The target was a predicted Rossmann fold nucleotide-binding protein involved in DNA uptake, from Nitratiruptor tergarcus DSM 16512. Its site combined a largely hydrophobic helical patch with loops rich in polar, basic and aromatic residues.

Target sequence: MKIAITGHVNIEKANGKKLIDYRKYDEEVFEKVYEEIALMMEKVFEDLHIEKNDVVLISGMARGVDEIFALYAMNNGLPLFAAIPHKIYWHKARKESAIRYDEILEYAKKSAGFQEISKNYKNIGSSFFARNQFMVDMADIVISYMKYNSPGTMDTIKRAKEAGKYYGNVLDLITK

Starting minibinder, 64 residues: MTIIEISEELLKEGDLSAAYEELFDFSSELNEEGWETFKELMKKYGFDFTEDLEEFRKDVLALQ

Folding the sequences together gives this model.
């Protein structure tokens, strides 16, 4: 079974903190969001009667929820597929995620693989939308971590609902 | 930090994609003046992506 996630870049705001440095996570918030994602995944595996070795996790590799979900996959030895909106090397100093992006990407390459969606470096904005559609097309189900309106997260949820693949949001899944 | 302050720091370091990622996450809180300021910051730091930004802005606002 293939499970994609969508969620916030700014996990600090989602948890009542201010973002100070895009390249760093608030440590307390990071740990909290990781635990919430882990709880959500245990609930999903239980509800769907899925063994962990029978899943592929799909991440868009953005900062925040995407990176944490990818880290969860790596930490638990679960196959990871990385959907990359565009080639990261287009910008000398560019980082898509804070601390472990290269390590997580190498894990994806060794497990379920990766896809770079855009081949035109002038198409930054459209590459995000294309990545979202690609993830929904590949996935069997889509889960979300949304605590406030975010265009990126809302776009993926809308696409998942249109495909009949939207499973649920973090608060609904973990509070029961 | 505000959305504009975060965006400027990212652009200063050459992280255009991360600056767009921030817009994709937060732009519902950004007014017309904020979008224009982002465009000017992009130009200030040497990014010739105005056409792409205007298409992105249009598509993001359609999600509202």
């Amino acid at each position: 079974m293939k499970i994609a996630i969508t969620g916030h870049v700014n996990i600090e705001k989602a948890n009542g903190k201010k973002l100070i440095d895009y390249r760093k996570y608030d440590e307390e918030v990071f740990e909290k969001v990781y635990e919430e994602i882990a709880l959500m995944m245990e609930k999903v595996f239980e509800d769907l009667h899925i063994e962990k070795n029978d899943v592929v996790l799909i991440s868009g590799m953005a900062r925040g929820v995407d990176e944490i979900f990818a880290l969860y996959a790596m930490n638990n030895g679960l196959p990871l597929f990385a959907a990359i909106p565009h080639k990261i090397y287009w910008h000398k100093a560019r980082k898509e995620s804070a601390i472990r992006y290269d390590e997580i990407l190498e894990y994806a390459k060794k497990s379920a693989g990766f896809q770079e969606i855009s081949k035109n470096y002038k198409n930054i904005g459209s590459s995000f939308f294309a990545r979202n559609q690609f993830m929904v097309d590949m996935a069997d189900i889509v889960i979300s971590y949304m605590k406030y309106n975010s265009p990126g997260t809302m776009d993926t949820i809308k696409r998942a609902k249109e495909a009949g693949k939207y499973y649920g949001n973090v608060l609904d899944l973990i509070t029961k | 930090m505000t959305i504009i302050e975060i965006s400027e720091e990212l652009l200063k370091e050459g992280d255009l994609s991360a600056a767009y990622e921030e817009l994709f996450d937060f732009s519902s809180e950004l007014n017309e003046e904020g979008w224009e300021t982002f465009k000017e910051l992009m130009k200030k730091y040497g990014f010739d992506f105005t056409e792409d930004l205007e298409e992105f802005r249009k598509d993001v606002l359609a999600l509202q």

The starting binder laid helices 2 and 4 against target Ile124, Phe128, Phe129 and Pro151, while helix 1 met the target loop bearing Leu19 and Tyr22. Each mutant was made from the running best, initially this design, and compared with it. All structures and changes in binding were computed from modelled complexes, and none was measured.

## Mutant 1

With Phe49→Tyr + Glu55→Asn, predicted binding was stronger, and both replacements were carried forward. In a binder loop, Phe49 had rested against target Lys122 and Ile124. Tyrosine, which adds a hydroxyl to the ring, kept those contacts, reached target Tyr121 and hydrogen-bonded to its backbone. Position 55, in helix 4, had no lasting contact in either form, so the tyrosine seemed the likelier cause, although it was not tested alone.

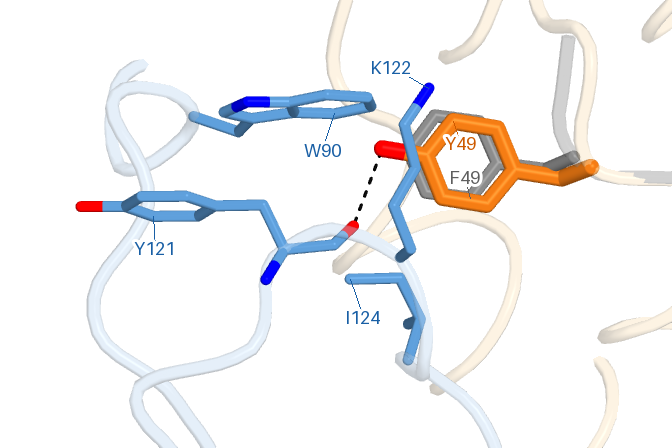
Phe49→Tyr, with the old side chain in gray, the new in orange, and target Trp90, Tyr121, Lys122 and Ile124 in blue. Throughout, dashed lines are the polar contacts of just the one model drawn; the description keeps to bonds found in a majority of the models.

## Mutant 2

Leu16→Glu + Phe47→Trp was far inferior by the score and was discarded. In helix 2, Leu16 had grazed target Trp90 and Ile124, and glutamate brushed Tyr121 and Ile124 just as lightly. The loop tryptophan gained contact with target Ile124, but binder Tyr49 lost its hydrogen bond. A charge beside a hydrophobic surface, or crowding by the larger ring, could have been responsible.

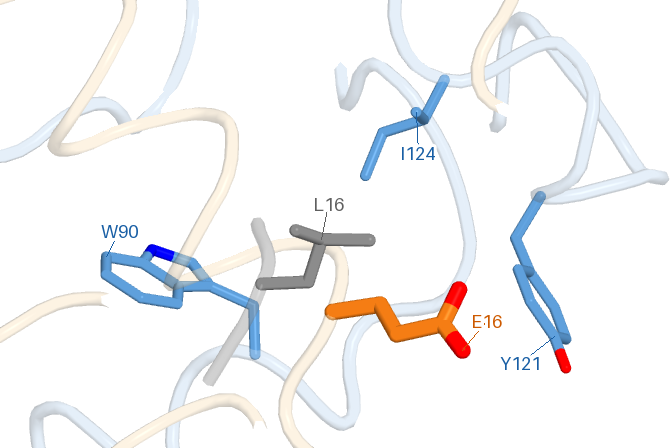
Leu16→Glu beside target Trp90, Tyr121 and Ile124.

## Mutant 3

After Leu16→Ile + Asp25→Val, predicted affinity fell, and the running best stood. Isoleucine settled against target Ile124. Further along helix 2, Asp25 had hydrogen-bonded to target Tyr148 and the backbone of Val9 and Asn10. Valine still touched that stretch of loop, but its side chain cannot form hydrogen bonds, which probably left polar groups there unsatisfied.

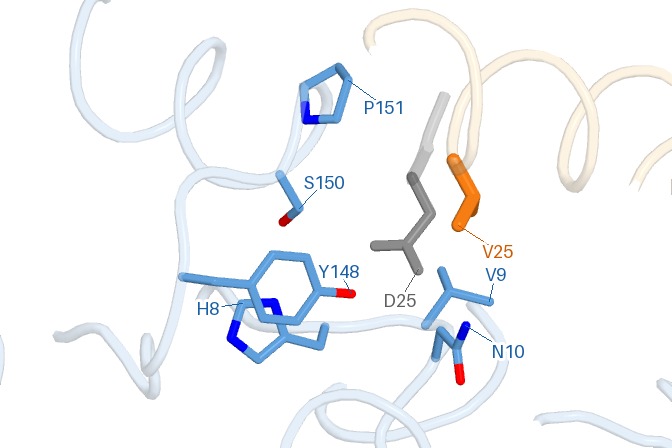
Asp25→Val with target His8, Val9, Asn10, Tyr148 and Ser150.

## Mutant 4

Met1→Tyr + Leu63→Phe made predicted binding much weaker, and neither was kept. The binder's first residue lay at the fringe of the interface in both forms. In helix 4, Leu63 had contacted target Pro151 and Asp155, whereas phenylalanine kept Asp155 but left Pro151 for Phe129 and Lys158. The ring may have fitted less well, though these shifts did not clearly explain so large a loss.

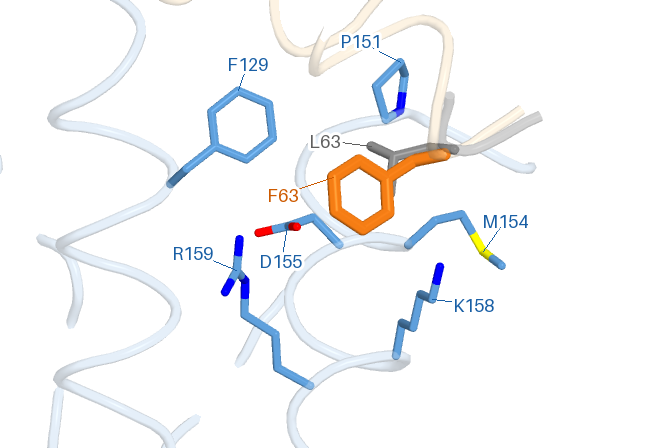
Leu63→Phe near target Phe129, Pro151, Asp155 and Lys158.

## Mutant 5

Glu21→Ala + Phe26→Ile left predicted affinity about unchanged and was not adopted. In helix 2, alanine gave up the glutamate's hydrogen bond to target Tyr22 and its contacts with Val9 and Ala62, lying instead against Trp90 and, as before, Phe128. In the following loop, isoleucine retained target Lys13 and Tyr148 but lost Asn10. Neither original side chain appeared essential, unless opposing effects had cancelled.

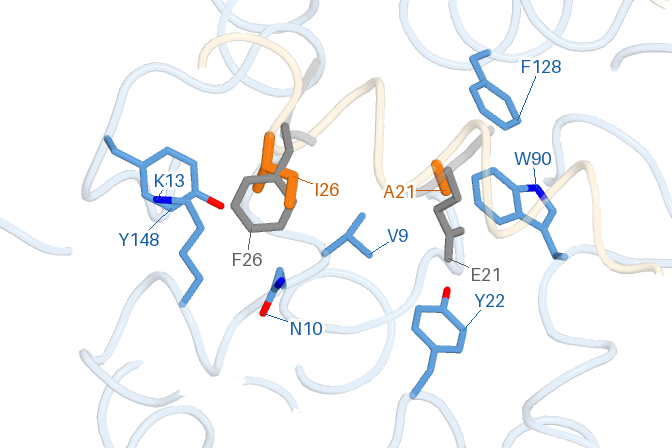
Glu21→Ala + Phe26→Ile among target Val9, Lys13, Tyr22, Trp90, Phe128 and Tyr148.

## Mutant 6

The single replacement Asp59→Arg was superior by the score and entered the running best. Both side chains leaned on target Phe129 from helix 4, and the longer arginine may have covered that ring better. Elsewhere, binder Ser28 gained a hydrogen bond to the backbone of target Asn149. Arginine also brought a like charge near target Arg159, so the contacts explained the gain only in part.

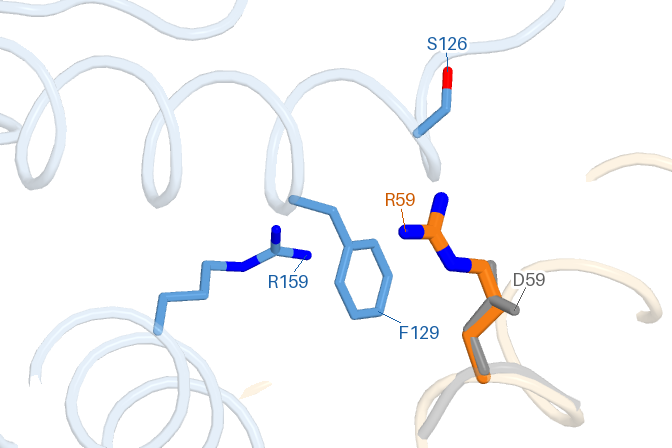
Asp59→Arg with target Ser126, Phe129 and Arg159.

## Mutant 7

For Met1→Tyr + Ala18→Ile, predicted binding was weaker, and the pair was dropped. Tyrosine touched target Ile20 but lacked the methionine's backbone hydrogen bond to Leu19. In helix 2, Ala18 had met only target Tyr22, while isoleucine also reached Ala93 and Arg94. Neighbouring binder Ser17 lost its hold on target His86, suggesting that the added bulk displaced this end of the helix.

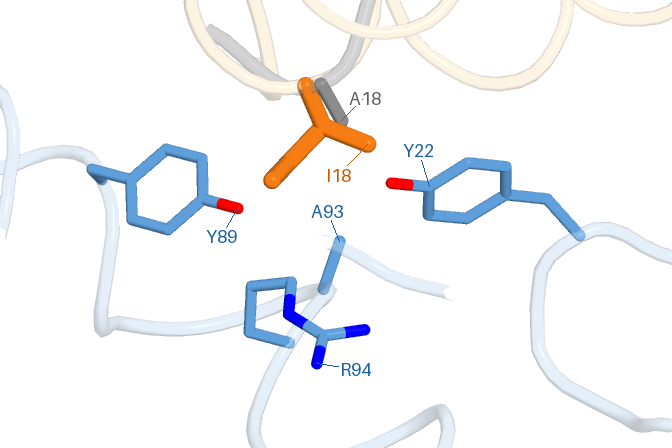
Ala18→Ile beside target Tyr22, Tyr89, Ala93 and Arg94.

## Mutant 8

With Ala18→Leu + Phe24→Gln, predicted affinity fell sharply, leaving the running best unchanged. Phe24 of helix 2 had nestled among target Phe128, Phe129, Pro151 and Gly152, with a backbone hydrogen bond to Gly152. Glutamine kept only a packing contact with that glycine, and Leu18 merely skimmed target Tyr22 and Arg63. Putting a polar amide in this hydrophobic patch was plausibly the main cost, though the leucine may have contributed.

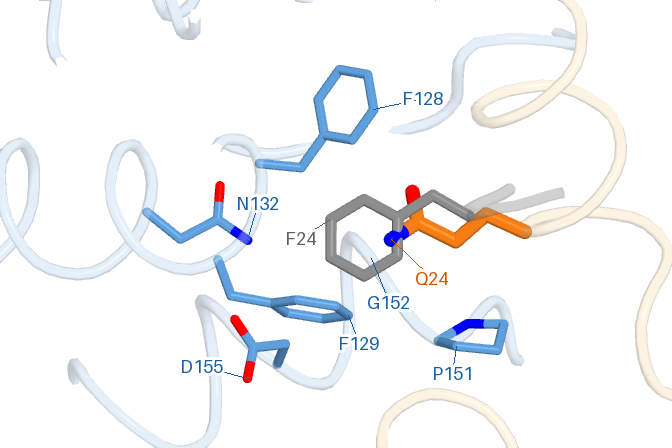
Phe24→Gln among target Phe128, Phe129, Pro151 and Gly152.

## Mutant 9

Glu32→Asp was about equal by the score and was not retained. Neither acid engaged the target steadily from helix 3, consistent with a position where side-chain length mattered little.

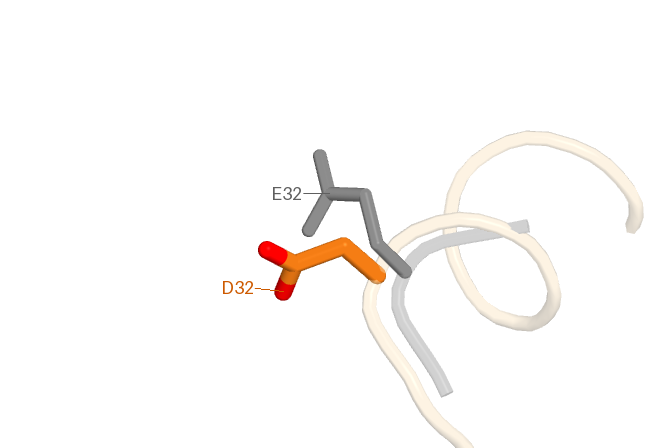
Glu32→Asp, with no target residue near enough to be drawn.

## Mutant 10

Phe26→Asp + Ser27→Ala gave stronger predicted binding and became the running best. In the loop after helix 2, Phe26 had lain against target Asn10, Lys13 and Tyr148. Aspartate contacted only Lys13, but formed a salt bridge with it. Position 27 scarcely reached target Pro151 in either form, and binder Glu21 gained a salt bridge with target Arg131. Better charge pairing probably outweighed the hydrogen bonds lost to target Tyr148 and Asn149, although neither replacement was tested alone.

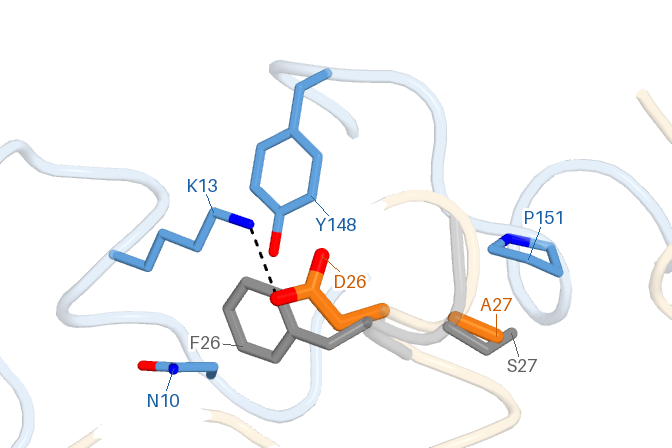
Phe26→Asp + Ser27→Ala with target Asn10, Lys13, Tyr148 and Pro151.

## Mutant 11

Ser17→Tyr + Phe24→Leu, both in helix 2, proved inferior by the score and was set aside. Tyrosine preserved the serine's hydrogen bond to target His86 while trading Trp90 for Ile124 and Phe128. Leucine stayed against target Phe128, Phe129 and Gly152 but no longer reached Pro151. It may have filled the patch less completely than a ring, or the tyrosine may have been too bulky.

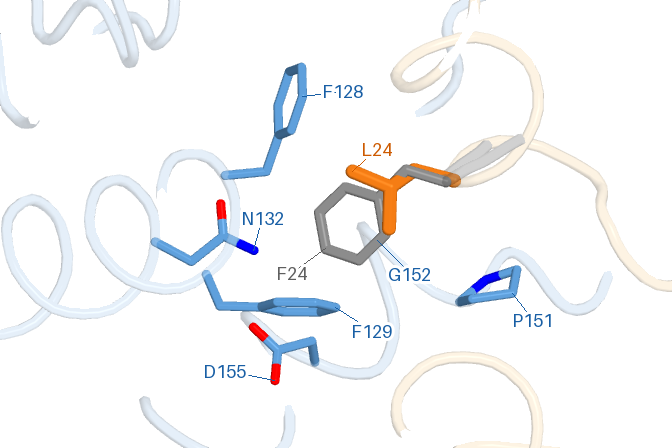
Phe24→Leu among target Phe128, Phe129, Pro151 and Gly152.

## Mutant 12

Following Glu21→Lys + Val60→Ile, predicted affinity fell, and both were rejected. Lysine kept much of the glutamate's packing, but turned its salt bridge with target Arg131 into a meeting of positive charges. Position 60, in helix 4, touched target Pro151 either way, making repulsion the more likely explanation.

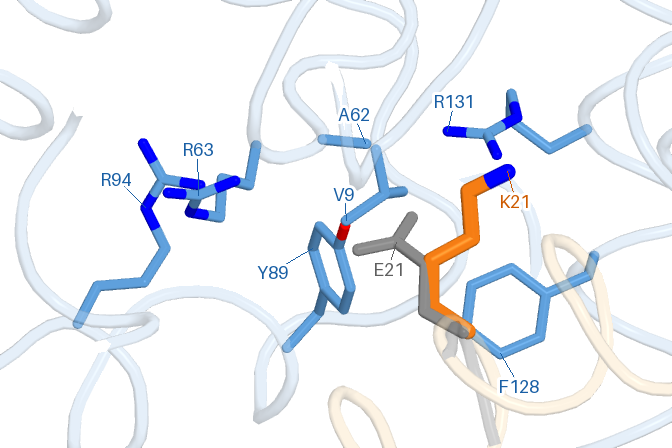
Glu21→Lys near target Val9, Ala62, Tyr89, Phe128 and Arg131.

## Mutant 13

Asp25→His + Phe56→Leu showed weaker predicted binding and was not carried forward. Histidine hydrogen-bonded to target Ser150 and Thr153 but lost the aspartate's bonds to the backbone of Val9 and Asn10, as valine had. A compact carboxylate seemed better suited to that loop. In helix 4, leucine kept target Phe129 but lost Gly125, which may also have cost something.

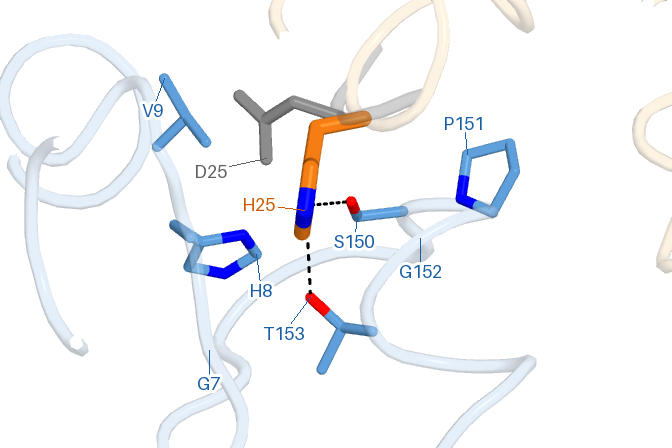
Asp25→His with target His8, Val9, Ser150, Gly152 and Thr153.

## Mutant 14

Met1→Ile + Ser17→Trp was inferior by the score, so the running best remained. Isoleucine lost both the backbone hydrogen bond to target Leu19 and the contact with Ile20. Tryptophan still bonded to target His86 and spread over Tyr121, Ile124, Ser127 and Phe128, but, like tyrosine, it left Trp90. Either that shift or the detached terminus could have accounted for the result.

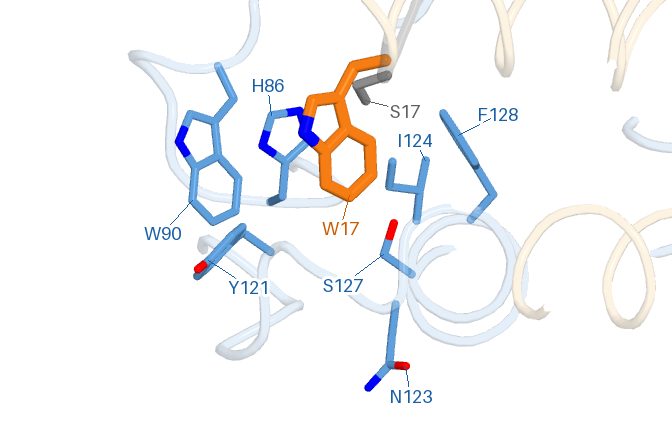
Ser17→Trp among target His86, Trp90, Tyr121, Ile124 and Phe128.

## Mutant 15

With Leu10→Gln + Arg59→Asp, predicted binding was far weaker, and the mutant was discarded. Position 10, in helix 1, still met target Tyr22, and position 59 still met target Phe129, but binder Glu21 lost its salt bridge. Undoing the arginine, which had helped on its own, probably explained part of the loss. Polar glutamine may also have been a poorer partner for the tyrosine ring.

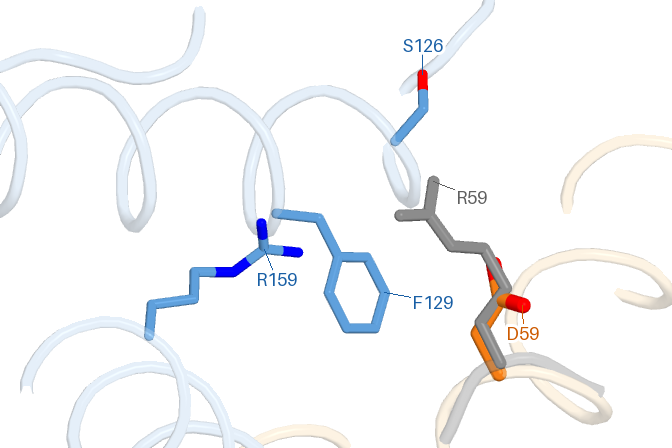
Arg59→Asp with target Ser126, Phe129 and Arg159.

## Mutant 16

After Leu10→Met + Ala18→Gly, predicted affinity rose, and both were kept. Methionine maintained the hydrophobic contact with target Tyr22. Ala18 by then had no steady partner, and glycine only grazed target Tyr89. Nearby, however, binder Ser17 gained a hydrogen bond to the backbone of target Ile88, and binder Glu22 formed a salt bridge with target Arg63. Removing a side chain may have let helix 2 sit closer, in keeping with the losses seen with larger residues at position 18, though the methionine's share was unknown.

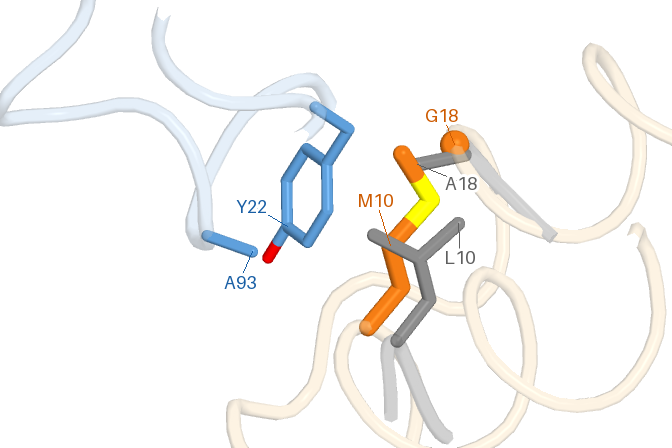
Leu10→Met + Ala18→Gly beside target Tyr22 and Ala93.

## Mutant 17

Met10→Ala + Glu21→Lys was far inferior by the score and was rejected. Alanine hardly reached target Tyr22, and lysine again replaced the salt bridge to target Arg131 with a like charge. Binder Asp15 also lost contact with target His91 and Lys92. Lost packing probably compounded the repulsion.

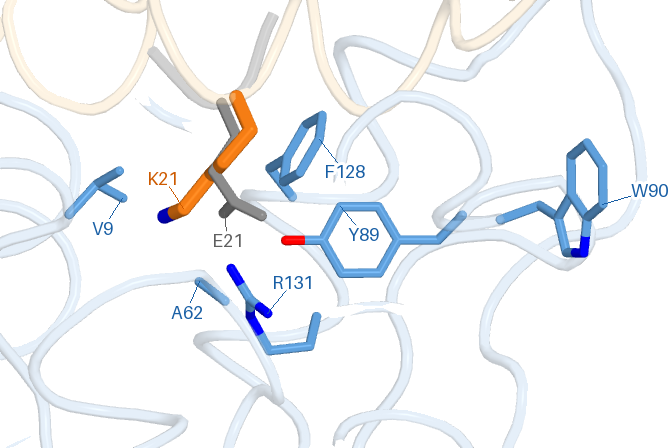
Glu21→Lys near target Val9, Ala62, Trp90, Phe128 and Arg131.

## The final design and the target's preferences

Mutant 16 was the overall best, with far stronger predicted binding than the start. It carried Leu10→Met + Ala18→Gly + Phe26→Asp + Ser27→Ala + Phe49→Tyr + Glu55→Asn + Asp59→Arg, and its interface was modelled with confidence.

Final sequence: MTIIEISEEMLKEGDLSGAYEELFDDASELNEEGWETFKELMKKYGFDYTEDLENFRKRVLALQ

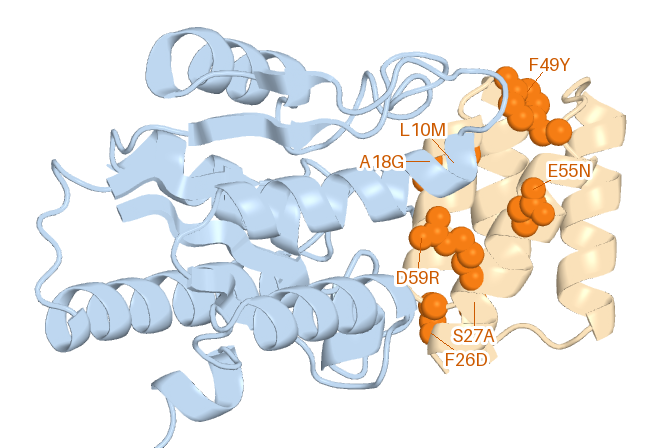
The final complex, with the target in pale blue, the binder in pale orange and side chains that differ from the start as orange spheres.

Because most replacements came in pairs, preferences at single positions were largely inferred. At the hydrophobic patch formed by target Phe128, Phe129 and Pro151, the predictions favored an aromatic Phe24 on the binder, supported by Phe56, Leu63 and the unvaried Tyr20. Arginine was preferred to aspartate at binder position 59, the only gain traced to a single replacement. They also favored a sizeable hydrophobic residue at binder position 10 against target Tyr22, and a tyrosine at 49 bonding to the backbone of target Tyr121.

On the polar side, the predictions favored acids on the binder: Asp25 against the backbone of target Val9 and Asn10, Asp26 beside target Lys13, and Glu21 facing target Arg131, although alanine had been tolerated at 21 before that bridge formed. Small residues were preferred at binder positions 17 and 18. The changes to avoid, by these predictions, were a positive charge at 21, a polar or smaller residue at 10 or 24, loss of the carboxylate at 25, added bulk at 17 or 18 and, less certainly, replacement of the binder's Met1 or Leu16.